The target is a bacterial polymerase beta nucleotidyltransferase domain-containing protein.

Target sequence: MPFGLSETTVRTIHTIFQQHPAIDQVIIYGSRAKGNYKQGSDIDLTLIGDALTHDDLLQIMHEINESSIPYLVDLSIFHDISDPAVREHIQRRGCVFYQKIT

Starting nanobody, numbered sequentially along the chain: EVQLVESGGGLVQPGGSLTLSCAASGFTFRLRVMAWYRQAPGKKRELVAGINLFGDTEYMDSVKGRFTISRDNAKNSVYLQMNSLRAEDTAVYYCATGEVGADFYNDGDWDLWGQGTLVTVSS

All structures and binding outcomes described here are computed predictions, and none comes from an assay.

## Mutant 1: position 110

With phenylalanine in place of Trp110 in the nanobody's CDR3, the modelled interaction is essentially unchanged. Neither ring makes a lasting contact with the target, which probably explains why the smaller one is tolerated. The starting design remains the parent, the best design so far, on which the next mutant is built.

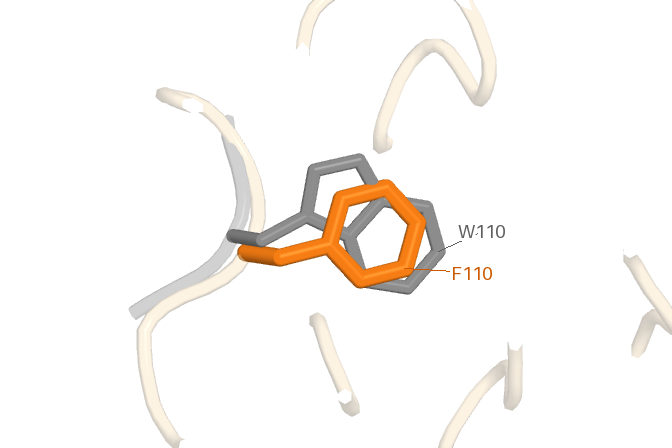
Phenylalanine (orange) in place of Trp110 (gray), with no target residue (blue in other close-ups) near enough to be drawn. In every panel, a dashed line is a polar contact in that particular model; the discussion ignores those that don't recur across predictions.

## Mutant 2: position 101

Serine in place of Gly101 in CDR3 makes the modelled interaction much weaker. In the parent, the glycine backbone hydrogen-bonds to the backbone of target Gln91, whereas the mutant cannot be placed reliably on the target. Such a close approach of main chains may depend on glycine's flexibility and lack of a side chain.

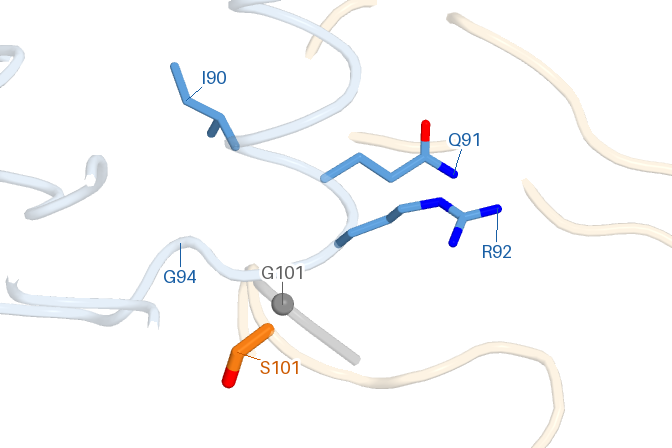
Serine in place of Gly101, with target Ile90, Gln91, Arg92 and Gly94.

## Mutant 3: position 56

The modelled interaction weakens with serine in place of Asp56 in CDR2. The aspartate forms a salt bridge with Arg87 on a target helix. The mutant's binding geometry is uncertain, but a neutral hydroxyl cannot reproduce that charge pairing, a likely reason for the loss.

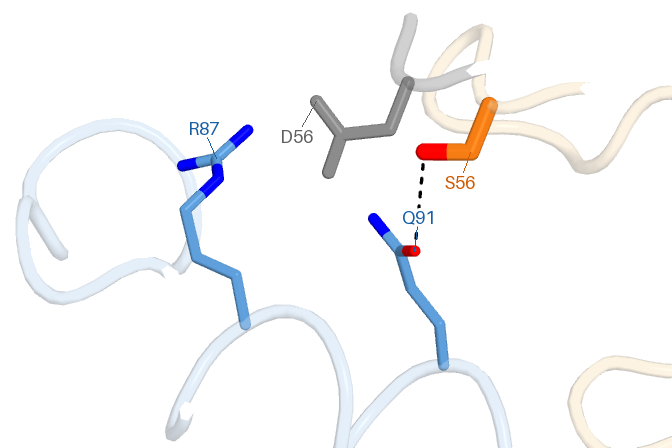
Serine in place of Asp56, with target Arg87 and Gln91.

## Mutant 4: position 31

Phenylalanine in place of Leu31 in CDR1 gives a weaker modelled interaction. Leucine rests against the target's strand residues Asp24, Gln25 and Ile48, and no dependable arrangement emerges for the mutant. Both side chains are hydrophobic, so the ring's size or shape may be the difficulty.

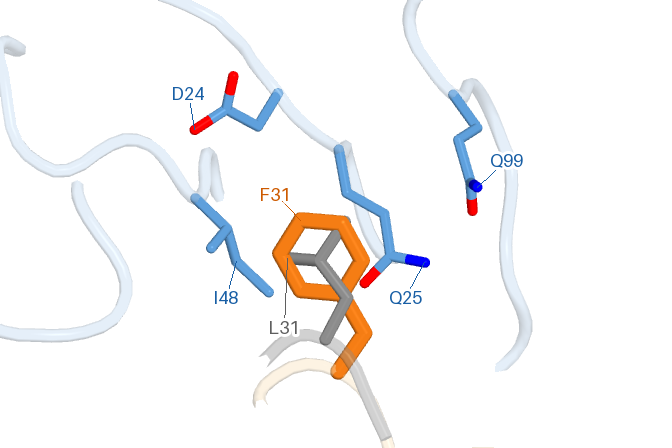
Phenylalanine in place of Leu31, with target Asp24, Gln25, Ile48 and Gln99.

## Mutant 5: position 54

With arginine in place of Phe54 in CDR2, the modelled interaction becomes far weaker. The parent's ring nestles among target Phe78, Ile81, Arg87 and Ile90, while the mutant has no well-defined placement. Arginine would bring a positive charge into a largely nonpolar patch and next to another arginine, both plausibly unfavorable.

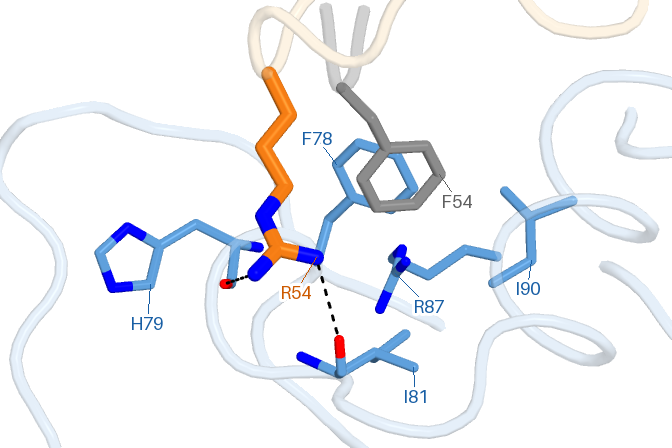
Arginine in place of Phe54, with target Phe78, Ile81, Arg87 and Ile90.

## Mutant 6: position 53

Tryptophan in place of Leu53 in CDR2 sharply weakens the modelled interaction. Leucine lies against Phe78 in a helical segment of the target. Although an indole could in principle stack on that ring, the mutant finds no reliable fit, which suggests that the site does not accommodate its shape.

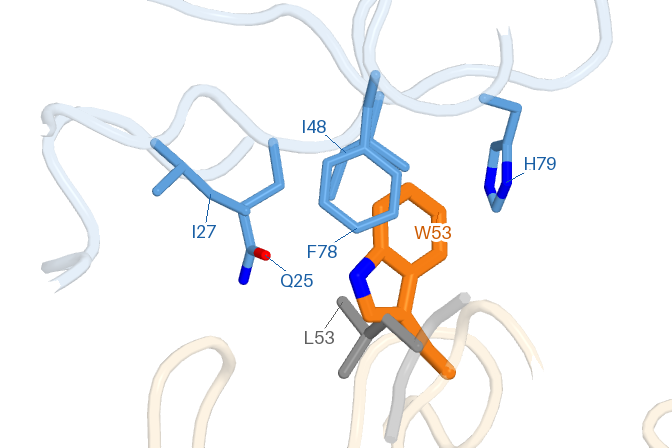
Tryptophan in place of Leu53, overlaid on the parent's pose, with target Gln25, Ile27, Ile48, Phe78 and His79.

## Mutant 7: position 105

Arginine in place of Tyr105 in CDR3 leaves the modelled interaction weaker. Neither residue touches the target consistently, so direct contacts do not explain the result.

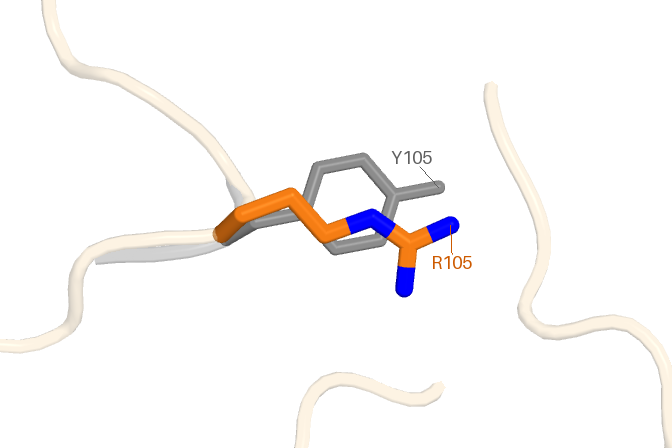
Arginine in place of Tyr105, with no target residue near enough to be drawn.

## Mutant 8: position 104

A weaker modelled interaction follows from glutamate in place of Phe104 in CDR3. The phenylalanine only grazes target Gln91, and the glutamate finds no steady partner. So small a change in contact is at most a partial explanation.

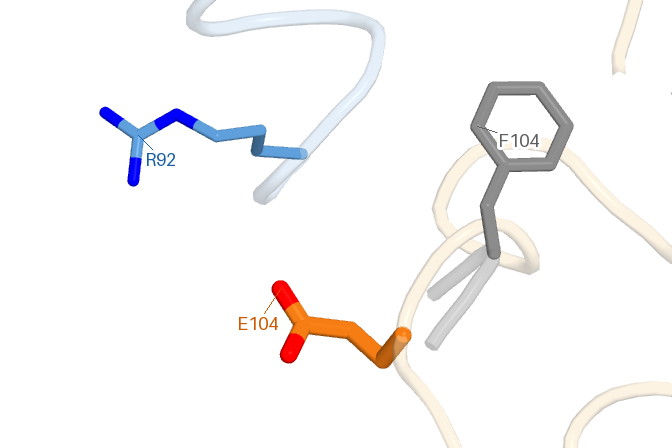
Glutamate in place of Phe104, with the parent overlaid on the mutant's pose and target Arg92 drawn.

## Mutant 9: position 53

With isoleucine in place of Leu53, the modelled interaction is much weaker. Leucine's contact with target Phe78 gives way to an uncertain placement of the whole nanobody. The two residues are isomers, but isoleucine branches closer to the backbone. Together with the tryptophan mutant, this suggests that the position needs a particular shape as well as hydrophobicity.

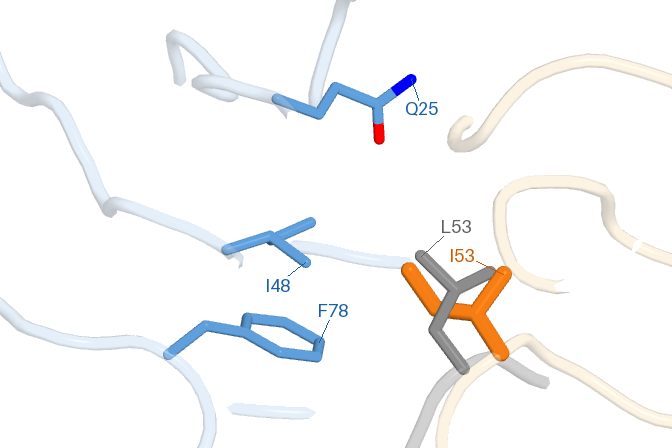
Isoleucine in place of Leu53, with target Gln25, Ile48 and Phe78.

## Mutant 10: position 101

Glutamate in place of Gly101 greatly weakens the modelled interaction. As with serine, the complex is too uncertain to show whether the backbone hydrogen bond to target Gln91 survives. Since a small neutral residue and a long charged one both fare badly, the likely problem is having a side chain here at all.

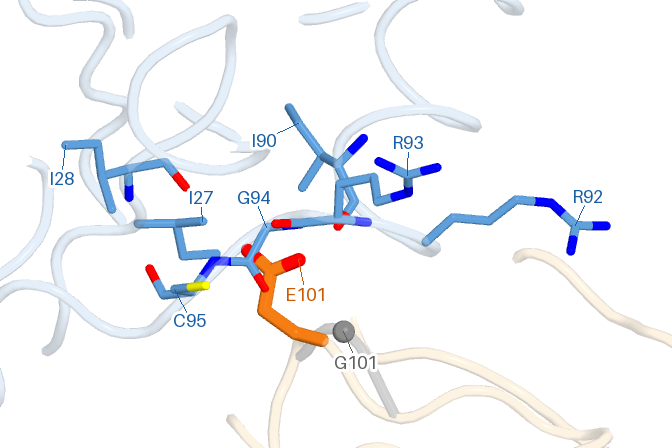
Glutamate in place of Gly101, overlaid on the parent's pose, with target residues including Ile90, Arg92, Gly94 and Cys95.

## Mutant 11: position 52

With aspartate in place of Asn52 in CDR2, the modelled interaction gets stronger. Asparagine both touches and hydrogen-bonds to target Gln91, and aspartate keeps the contact without the bond. Elsewhere, nanobody Val33 now meets target Gln91, while nanobody Leu31 loses touch with target Asp24.

These shifts do not clearly explain the gain. A negative charge may suit a target helix that carries Arg87, Arg92 and Arg93, although no new salt bridge appears. This mutant becomes the parent.

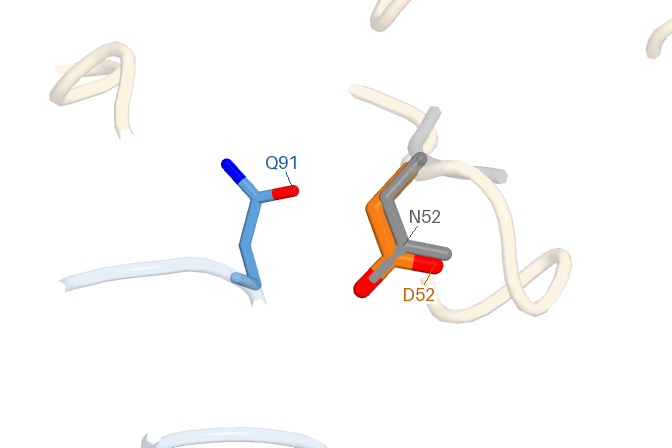
Aspartate in place of Asn52, with target Gln91.

## Mutant 12: position 102

Valine in place of Ala102 in CDR3 strengthens the modelled interaction. Both residues hydrogen-bond to target Gln91 through their backbone, and the differences lie elsewhere: nanobody Phe104 settles against target Gln91, and nanobody Leu31 regains target Asp24. Valine's branched side chain restricts the backbone and may steady the loop in a favorable shape. The mutation is carried forward with Asp52 in the new parent.

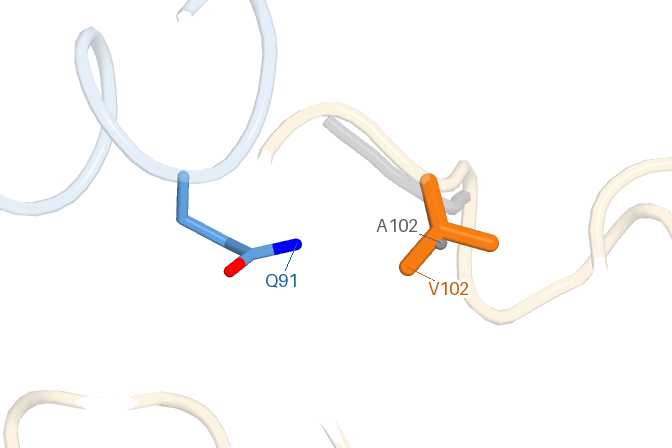
Valine in place of Ala102, with target Gln91.

## Mutant 13: position 54

The modelled interaction becomes far weaker with leucine in place of Phe54. The ring contacts target Phe78, Ile81, Arg87 and Ile90, whereas the leucine mutant cannot be positioned with confidence. Charge alone therefore cannot account for this position's sensitivity, and the patch appears to need a broad aromatic surface, which neither arginine nor leucine offers.

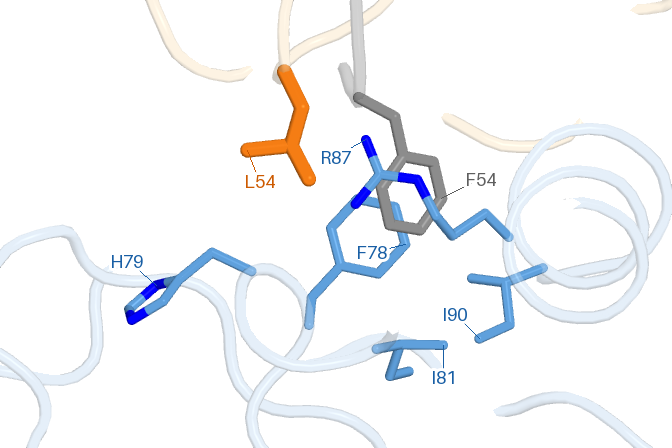
Leucine in place of Phe54, with target Phe78, Ile81, Arg87 and Ile90.

## Mutant 14: position 30

Leucine in place of Arg30 in CDR1 makes the modelled interaction much weaker. Arginine lies along target Asp24 and forms a salt bridge with it. Leucine does neither and merely brushes target Asp50 and His79. A shorter, uncharged side chain is presumably a poor match for this acidic spot.

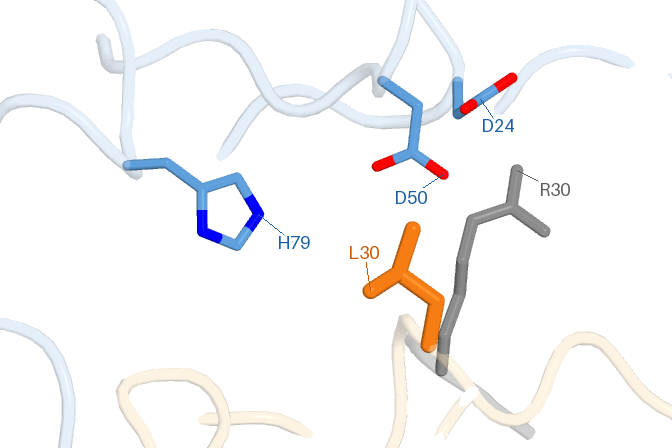
Leucine in place of Arg30, with target Asp24, Asp50 and His79.

## Mutant 15: position 53

Isoleucine in place of Leu53, now in the parent carrying Asp52 and Val102, again weakens the modelled interaction greatly. This time the contacts can be read, and isoleucine still touches target Phe78. However, nanobody Leu31 separates from target Asp24, and nanobody Phe54 from target Ile81. The altered branching seems to disturb how neighboring residues fit, even though its own contact persists.

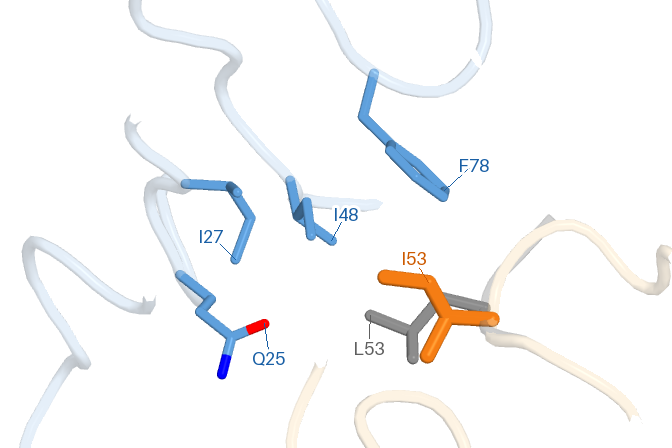
Isoleucine in place of Leu53, with target Gln25, Ile27, Ile48 and Phe78.

## Mutant 16: position 56

With leucine in place of Asp56, the modelled interaction is far weaker. The salt bridge to target Arg87 disappears, and leucine leans on target Glu88 instead. Nanobody Leu31 loses target Ile48, nanobody Leu53 loses target Phe78, and nanobody Phe54 exchanges target Ile81 for Ile48. A new salt bridge from nanobody Glu58 to target Arg92 does not make up the difference. Taken with the serine mutant, this suggests that the aspartate's charge helps hold CDR2 in register.

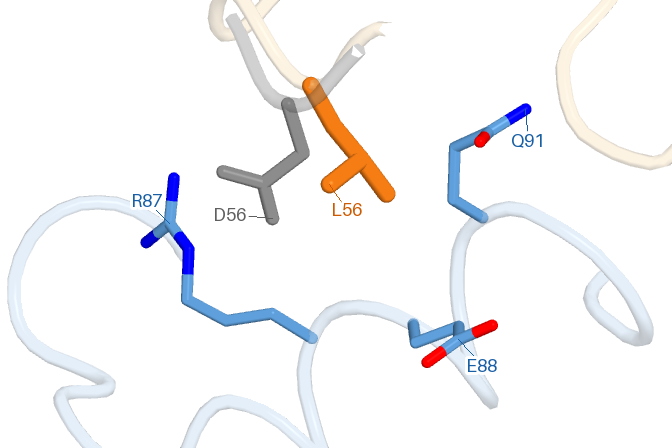
Leucine in place of Asp56, with target Arg87, Glu88 and Gln91.

## What the predictions favor

The best design carries aspartate in place of Asn52 and valine in place of Ala102. Its modelled interaction is much stronger than the starting nanobody's, and its interface is predicted with confidence.

Final sequence: EVQLVESGGGLVQPGGSLTLSCAASGFTFRLRVMAWYRQAPGKKRELVAGIDLFGDTEYMDSVKGRFTISRDNAKNSVYLQMNSLRAEDTAVYYCATGEVGVDFYNDGDWDLWGQGTLVTVSS

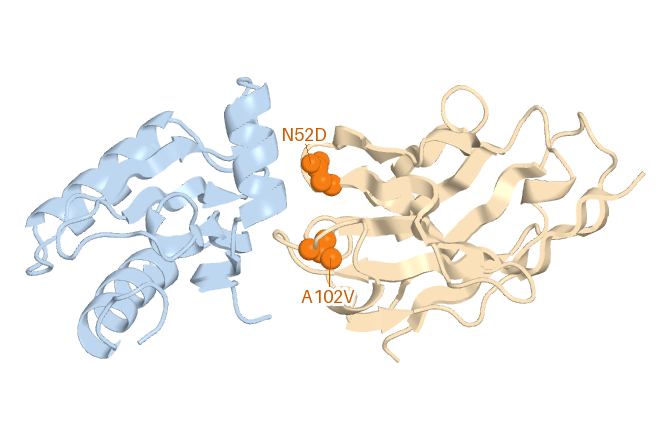
The final complex, with the target pale blue, the nanobody pale orange, and its Asp52 and Val102 side chains as orange spheres.

The predictions favor a closely fitted hydrophobic center: an aromatic ring at nanobody position 54 against target Phe78, Ile81, Arg87 and Ile90, leucine at 53 against target Phe78, and leucine at 31 on the target's strands. Complementary charges accompany it, with nanobody Arg30 facing target Asp24 and nanobody Asp56 facing target Arg87.

Around target Gln91, the preferred nanobody residues are aspartate at 52, glycine at 101, valine at 102 and phenylalanine at 104, with 101 and 102 bonding through their backbones. Nanobody Glu99 and Val100 also contact the target, but no mutant tests them.

The modelled interaction suffers from neutralizing either salt bridge, adding a side chain at 101, enlarging 31, reshaping 53 or removing the ring at 54. Charged replacements at 104 and 105 are also disfavored, whereas 110 tolerates a smaller ring. In the hydrophobic center, the predictions argue against even conservative substitutions.